A glutamate in one of the target's loops is the landmark of this site: in the starting design, a binder tyrosine hydrogen-bonds to it while an arginine holds its backbone. The target is a LytR/AlgR family response regulator transcription factor from an uncultured Ruminococcus species, possibly just one domain of it. The structures and binding changes described here are all computed, with nothing measured in the lab.

Target sequence: MKVLICDDDKYIADEIQSKLTEFTDKHKIYFDIDVFYNGVAPMKSDASYDMAFIDIEMPQVNGLTLAAHLKAFNPNIIIFIITSHESYLDDAMDLDVFRYLSKPIDNDRFFRALNTAINYFHSNT

Starting binder: PFPFDYPGLDLDEDDLRTNAEYDEALRAYRANPTPETEARYLAALRAQFAQFRRLLRRLRERRERQ

Co-folded model of the target and the binder:
């Protein structure tokens, strides 16, 4: 699976990458991971991703704008939105994203959501 | 107004304005976190959710023409 991680908080981006690597070690799945610390570079890319972890609250490029860009190249992309604000979750209820994960990232919630996403990916490929 | 134009998304003038306000509001909030700057930022963020719905609709319509 080709995976994008995009968050201007380097600790969060590196934490997500570490969790994916841990999952690889315990399961028979390989992640080809691209990590970006801002939305500018990935907005210039024509790359097609199977899964993305995107922070909404980035300067210059809002994470939702990046999510729309990625969906243009792969309409079936599995998108996790990472957020520190729950006040807009009602506005998010009808959006075509796979999951919203709050910061700080809970380990059990992350791996349960990831398992569901991978089962979904294999069922729809 | 042009720094927030992403050509692959077919952004109109209102979209560009929404993107510019988001960037300014986030910058203002991070520089000086107050209830006022937070309220401005959250309003700008809600506008980004509304834009996202429109962008996904446009992408879906474009694919249906293919």
């Amino acid at each position: 699976m080709k995976v994008l991680i995009c968050d201007d908080d380097k600790y969060i981006a590196d934490e997500i990458q570490s969790k994916l690597t841990e999952f690889t070690d315990k399961h028979k799945i390989y992640f080809d991971i691209d990590v970006f610390y801002n939305g500018v570079a990935p907005m210039k890319s024509d790359a097609s991703y199977d899964m993305a972890f995107i922070d909404i609250e980035m300067p210059q490029v809002n994470g939702l704008t990046l999510a729309a860009h990625l969906k243009a190249f792969n309409p079936n992309i599995i998108i996790f939105i990472i957020t520190s604000h729950e006040s807009y979750l009602d506005d998010a209820m009808d959006l075509d994203v796979f999951r919203y994960l709050s910061k700080p990232i809970d380990n059990d919630r992350f791996f349960r959501a990831l398992n569901t996403a991978i089962n979904y990916f294999h069922s729809n490929t | 107004p042009f720094p927030f134009d992403y050509p692959g998304l077919d952004l109109d003038e209102d979209d560009l304005r929404t993107n510019a306000e988001y960037d300014e509001a986030l910058r203002a909030y991070r520089a000086n976190p107050t209830p006022e700057t937070e309220a401005r930022y959250l309003a700008a963020l809600r506008a980004q959710f509304a834009q996202f719905r429109r962008l996904l609709r446009r992408l879906r319509e474009r694919r249906e023409r293919q």

That glutamate is E57. The binder, 66 residues long, lays its first helix along the target loop from I56 to N62. Its second helix crosses a largely nonpolar patch that includes the target's L64, A68 and L95. Substitutions are always in the binder, and the residues they touch belong to the target.

The first mutant combines L9M, L26G and L55E. Binder L9 and L55 both rest on the target's A68, and L26 lies against M58 and P59. Predicted affinity is lower than for the starting design. None of the new residues keeps a steady contact, and the pose shifts. Glycine has no side chain to offer, and glutamate is probably a poor neighbor for alanine's methyl group.

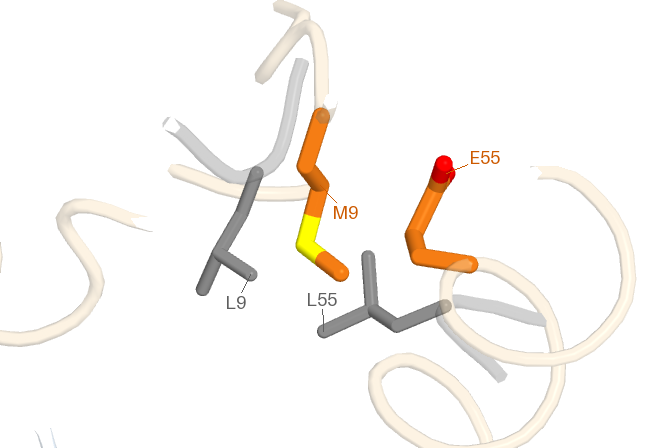
L9M and L55E, with the old binder laid onto the new pose and no target residue near enough to draw; close-ups show old side chains in gray, new ones in orange and target residues in blue. Throughout, dashed lines are the polar contacts of just the one model drawn; some don't hold up in repeat predictions, and the text doesn't count them.

Again from the start come D23E, Y41L and L42P. D23 hydrogen-bonds to the backbone of target Q60, Y41 is the tyrosine on E57, and L42 grazes H85. The calculation strongly disfavors this mutant and cannot place it reliably. Proline may disrupt the second helix, though the lost tyrosine could matter too.

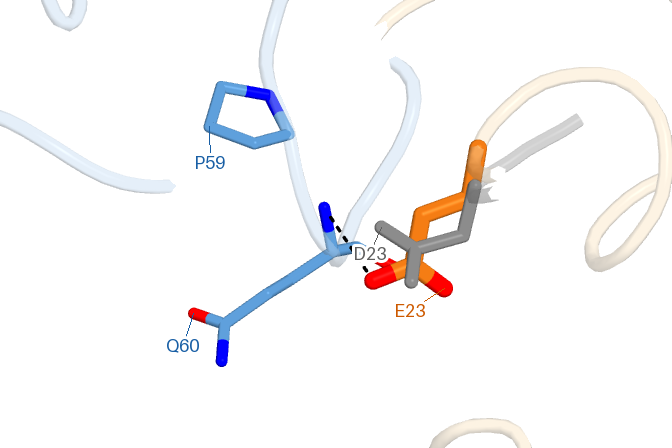
D23E with target P59 and Q60.

Q48V and F52Y both alter the second helix. Q48 touches target N62 and hydrogen-bonds to T65, while F52 sits among L64, A67, A68, L95 and V97. The pair is computed to be favorable and becomes the best design so far. V48 touches N62 and L64. Y52 keeps the ring's contacts apart from V97 and adds a hydrogen bond to the L95 backbone. More nonpolar cover for L64 and a polar anchor for the ring could each help.

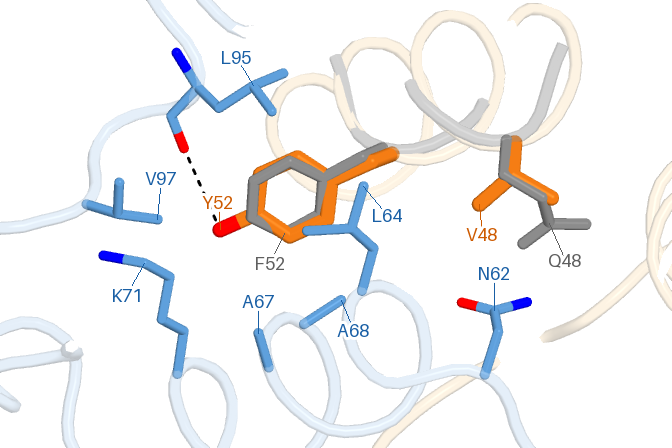
F52Y and Q48V with target N62, L64, A67, A68, K71, L95 and V97.

On that background, the next mutant makes Y22T, D23E and Y52V. Y22 lies against target N62 and bonds to the I56 backbone, D23 bonds to the Q60 backbone, and Y52 occupies the nonpolar patch. It is expected to be a weaker binder. E23 preserves the aspartate's contacts, but T22 finds no lasting partner, and V52, though it reaches F98, loses A67 and the hydrogen bond. The two shortened side chains are the likelier cause.

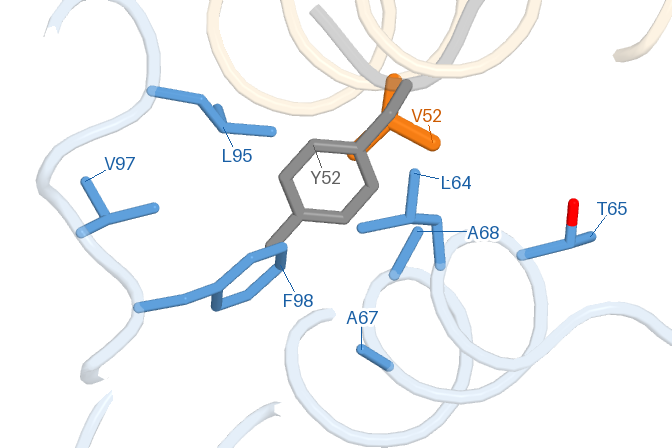
Y52V with target L64, T65, A67, A68, L95, V97 and F98.

L9T, Y29Q and L56E replace a leucine on target A68 and H69, a tyrosine at the fringe of H85, and a leucine on A68 and K71. The set is computed to be unfavorable. T9 only skims the surface, Q29 has no stable contact, and E56 lands near the target's D96. Lost packing and repulsion between the acids may both contribute.

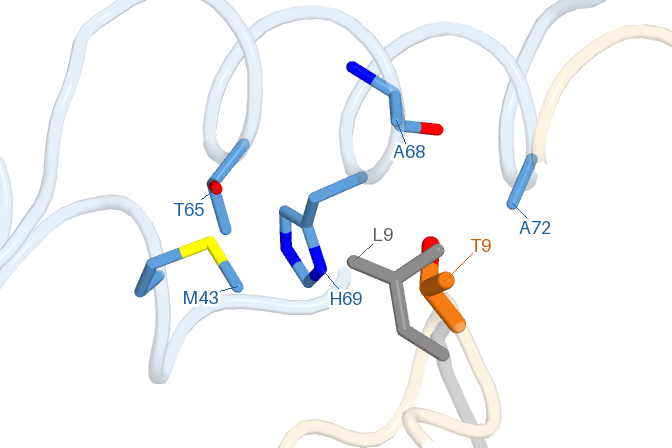
L9T with target M43, T65, A68, H69 and A72.

Y22V, R30L and Q51S come next. Y22 contacts target I56 and N62, R30 forms a salt bridge with D8 and bonds to the E57 backbone, and Q51 brushes T65. Predicted affinity is much lower, and no dependable pose emerges. Leucine can make neither of the arginine's polar interactions, which makes R30L one plausible cause.

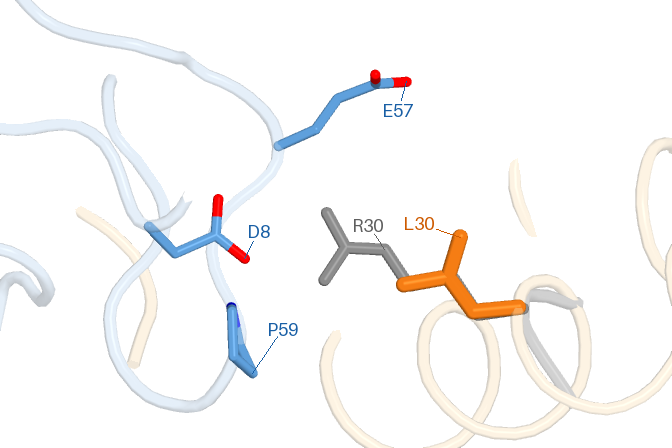
R30L, with the mutant laid onto the earlier design's pose, beside target D8, E57 and P59.

Another mutant carries Y22Q, Y41H and F49V. The tyrosines hold the target loop at I56, N62 and E57, and F49 spreads across I56, L64, Y88, D91 and L95. The calculation favors it, so it becomes the best design so far. Q22 bonds to the M58 backbone, H41 keeps both the packing and the hydrogen bond with E57, and V49 still reaches L64, Y88 and L95. Nearby, binder N19 gains a hydrogen bond to N62. Smaller side chains may let the helices settle differently, but no single substitution can be credited.

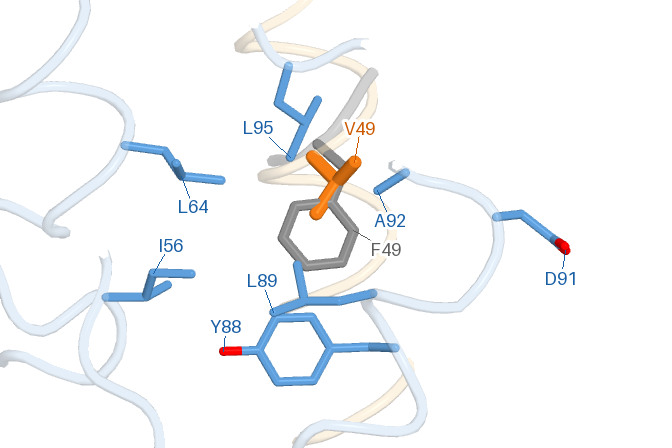
F49V with target I56, L64, Y88, L89, D91, A92 and L95.

E38Y, H41Y and R46I follow. E38 is just within reach of target H85, H41 bonds to E57, and R46 leans on Y88. This mutant is expected to be a weaker binder. Both new tyrosines touch H85, and Y38 hydrogen-bonds to it, but Y41 lies against E57 without bonding and I46 loses Y88. The gains around H85 apparently fail to cover the losses.

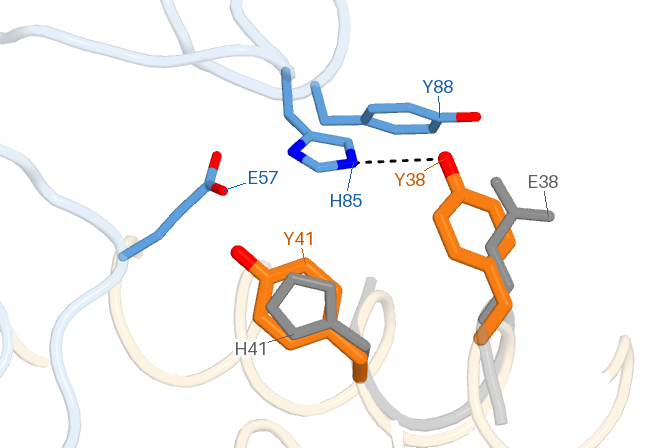
H41Y and E38Y with target E57, H85 and Y88.

L55I and L59G change two leucines that rest on the target's A68, with L59 also covering A72. Predicted affinity is lower. I55 makes only glancing contact, G59 has no steady partner, and binder R63 comes away from P75. The small target alanines probably need a side chain that reaches out to them.

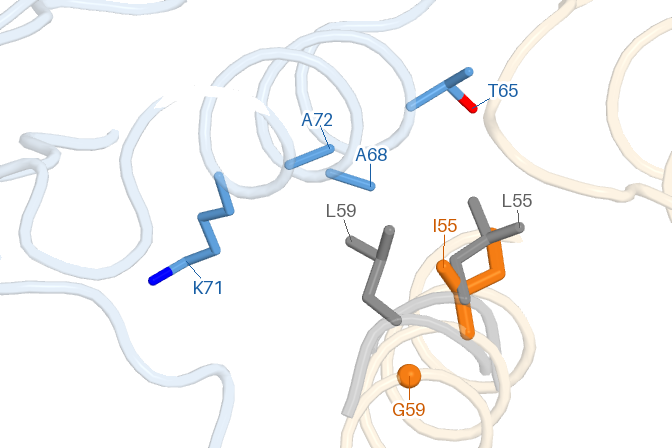
L59G and L55I with target T65, A68, K71 and A72.

With L26K and H41T, attention returns to the target loop, where L26 spans E57, M58 and P59 and H41 bonds to E57. The combination is computed to be highly unfavorable. K26 bonds to the E57 backbone but gives up M58 and P59, T41 loses its hold, and the salt bridge from binder R30 to D8 disappears. Threonine is likely too short, and lysine a poor replacement for nonpolar cover.

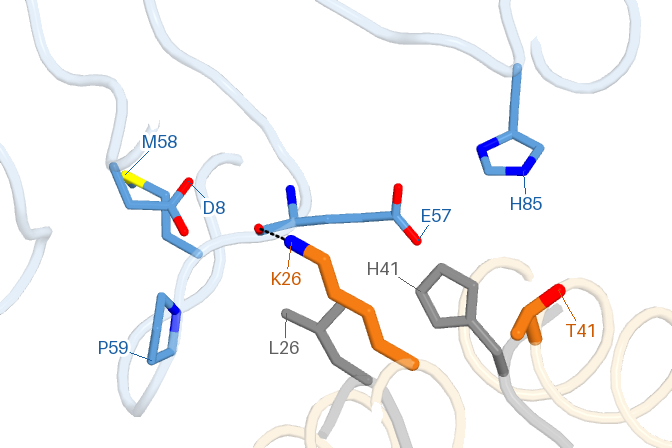
L26K and H41T with target D8, E57, M58, P59 and H85.

L59F and R63Q sit near the binder's C-terminus, where L59 covers target A68 and A72 and R63 meets P75. The calculation disfavors them. Despite its size, F59 only brushes A68, and Q63 no longer holds P75. A rigid ring may fit this spot less well than leucine.

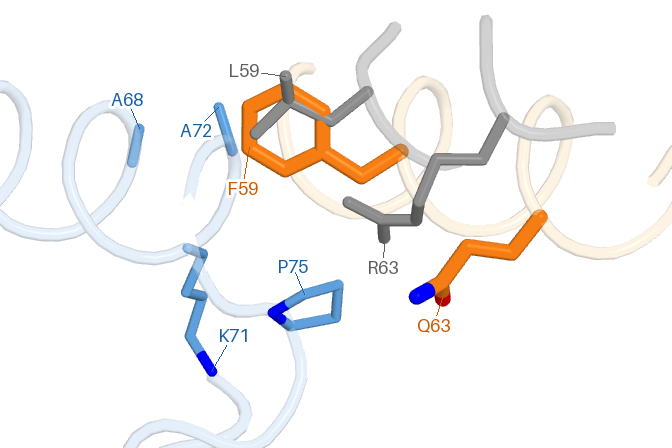
L59F and R63Q with target A68, K71, A72 and P75.

R30K, Y52M and L55I affect the arginine on target D8 and E57, the tyrosine in the nonpolar patch, and the leucine on A68. The result is expected to be a far weaker binder. K30 keeps the salt bridge but not the backbone bond. M52 retains L64 and L95 while losing A67, A68 and its hydrogen bond, and I55 hardly reaches A68. Preserving charge or nonpolar character seems insufficient when the shape changes.

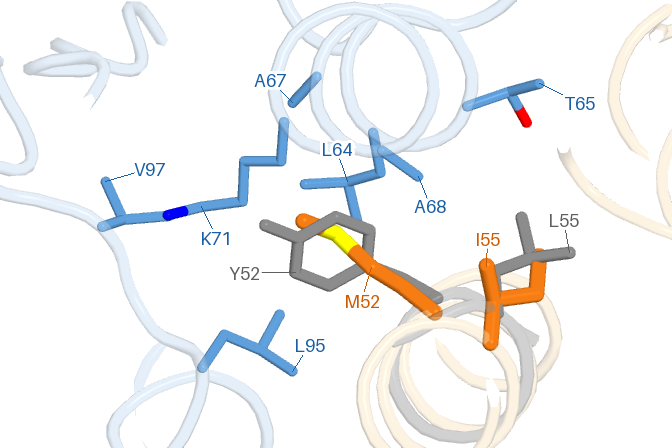
Y52M and L55I with target L64, T65, A67, A68, K71, L95 and V97.

Next are Q22F, H41F and V48L. Q22 bonds to the target's M58 backbone, H41 bonds to E57, and V48 touches N62 and L64. Predicted affinity is higher, making this the best design so far. F22 lies against E57 and N62, F41 against E57 and H85, and L48 keeps the valine's partners. Binder R53 also gains a salt bridge to D90. Close packing around E57 appears able to make up for the lost hydrogen bonds, though the larger leucine may share the credit.

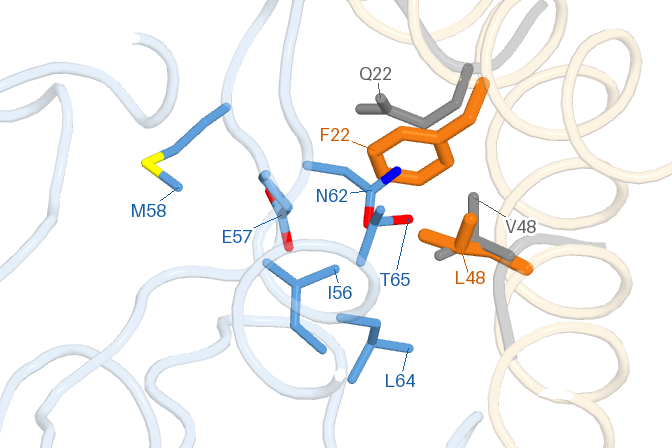
Q22F and V48L with target I56, E57, M58, N62, L64 and T65.

From there, R46T, R53M and L59W replace an arginine that skims target Y88, another that pairs with D90 and touches L95, and the leucine on A68 and A72. The calculation strongly disfavors this mutant. T46 remains marginal, M53 moves to A92 and M93, and W59 adds K71 to the leucine's contacts. The missing salt bridge may be costly, and tryptophan's bulk could disturb the fit, since binder P7 and V49 also lose contacts.

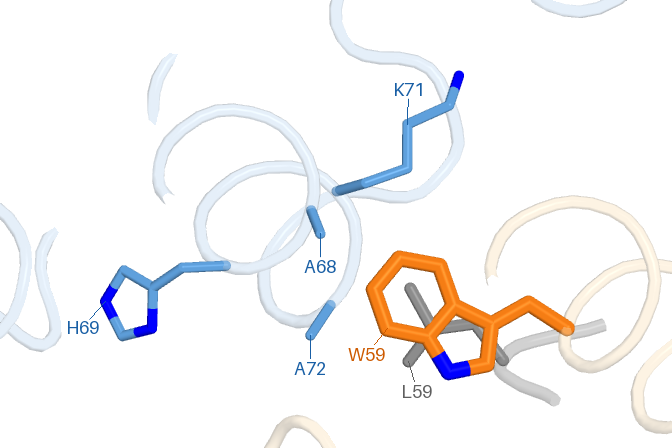
L59W with target A68, H69, K71 and A72.

F22Q and L48V restore two earlier residues, alongside L59I. F22 touches target E57 and N62, L48 touches N62 and L64, and L59 covers A68 and A72. Predicted affinity is far lower. Q22 regains the M58 backbone bond but leaves E57, V48 keeps the same partners, and I59 loses A68. This suggests that F41 is not enough on its own, although L59I clouds the comparison.

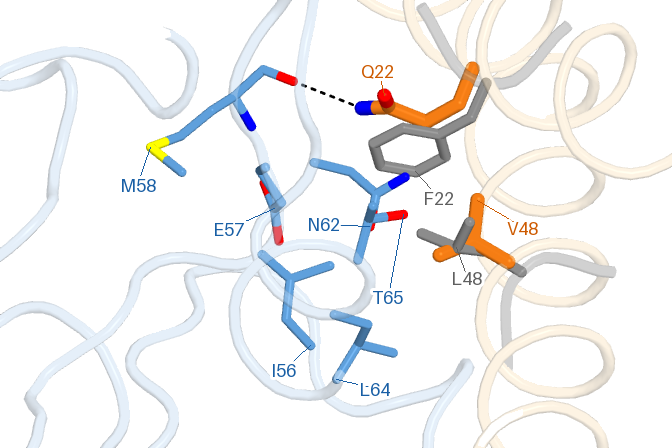
F22Q and L48V with target I56, E57, M58, N62, L64 and T65.

P7I, R27H and Y52R are spread along the binder. P7 touches target M43 and bonds to H69 through its backbone, R27 grazes P59 and Q60, and Y52 fills the nonpolar patch. The trio is computed to be very unfavorable, and the complex has no trustworthy pose. A charge among L64, A67 and L95 is a likely problem, and removing proline may loosen the binder's loop.

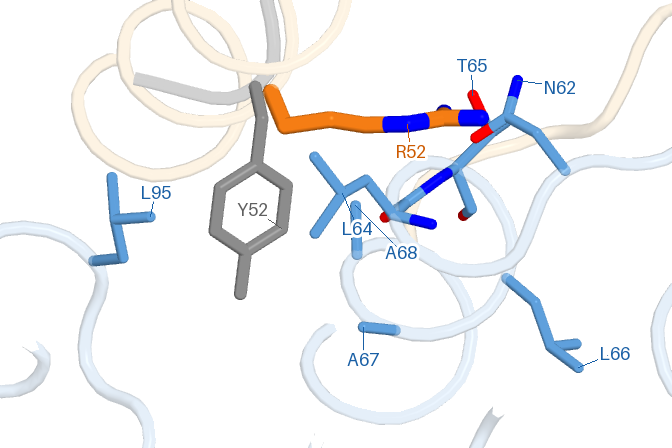
Y52R, with the mutant laid onto the earlier design's pose, among target N62, L64, T65, L66, A67, A68 and L95.

In R30E, F41I and L55Y, the outgoing residues are the partner of target D8, the ring between E57 and H85, and the leucine on A68. This mutant is expected to be a much weaker binder. E30 puts negative charge beside D8, and I41 has no lasting contact. Y55 keeps A68 and bonds to its backbone, but that seems too little to offset the repulsion and the lost ring.

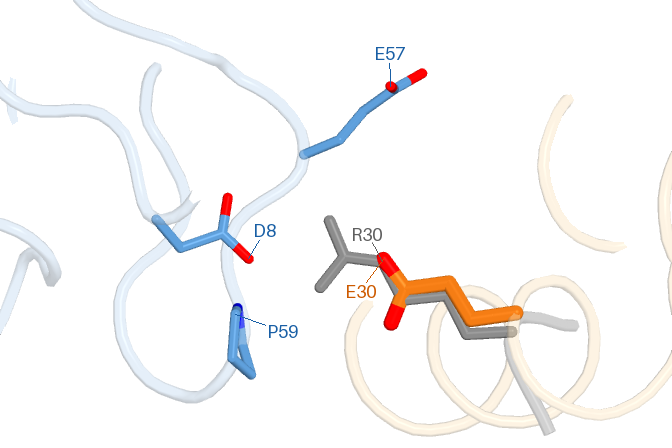
R30E with target D8, E57 and P59.

D23S, R30Q and L48N replace the aspartate on target P59 and Q60, the arginine on D8 and E57, and the leucine on N62 and L64. The calculation disfavors them by a wide margin. S23 and Q30 make only faint contact with the loop. N48 keeps its neighbors and bonds to N62, which probably cannot repay the lost backbone bonds and salt bridge.

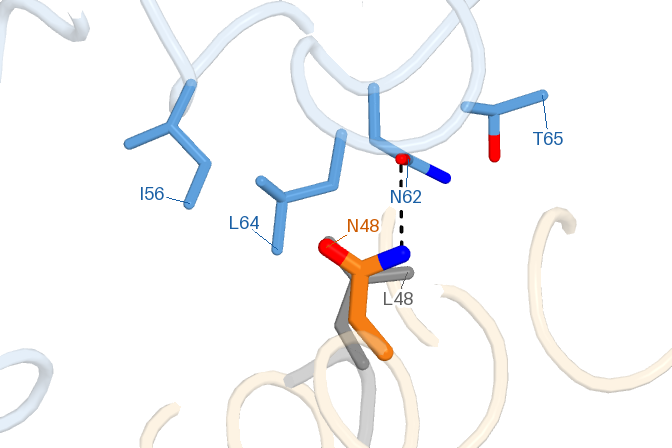
L48N with target I56, N62, L64 and T65.

The best design overall is therefore the one that introduced Q22F, H41F and V48L. It differs from the start by Y22F, Y41F, Q48L, F49V and F52Y. Its modelled interface is confident, and its predicted affinity is far higher than the starting design's.

Final binder: PFPFDYPGLDLDEDDLRTNAEFDEALRAYRANPTPETEARFLAALRALVAQYRRLLRRLRERRERQ

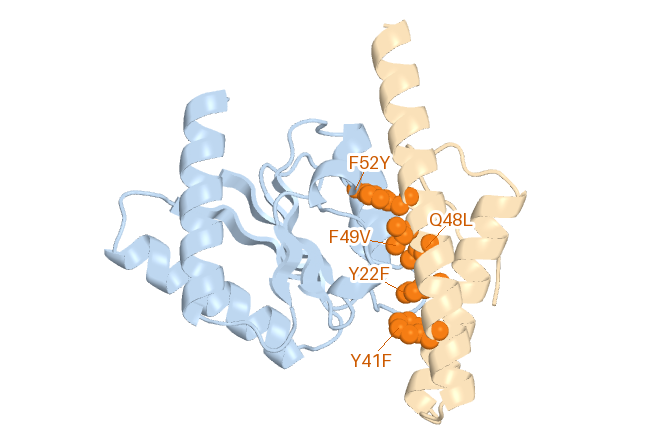
The final complex, with the target in pale blue, the binder in pale orange and side chains that differ from the start as orange spheres.

Because substitutions always came in groups, the lessons for single positions are inferences. Along the target loop, the predictions favor arginine at binder position 30, holding both D8 and the E57 backbone; every mutant that replaced it was strongly disfavored. They favor rings around E57, with phenylalanine at both 22 and 41 in the best combination, and disfavor short, branched side chains at either position. Binder L26 covers M58 and P59, while D23 bonds to the Q60 backbone.

On the nonpolar patch, the predictions favor leucine at binder position 48 against L64, and tyrosine at 52 for packing plus a bond to the L95 backbone. Valine is enough at 49, and R53 supplies a partner for the target's D90. The binder's leucines at 9, 55, 56 and 59 suit the target helix from A68 to A72, where no mutant that replaced one was favored. The things to avoid are acids near target D8 or D96, charge in the nonpolar patch, proline within the second helix, and glycine where a side chain covers the target.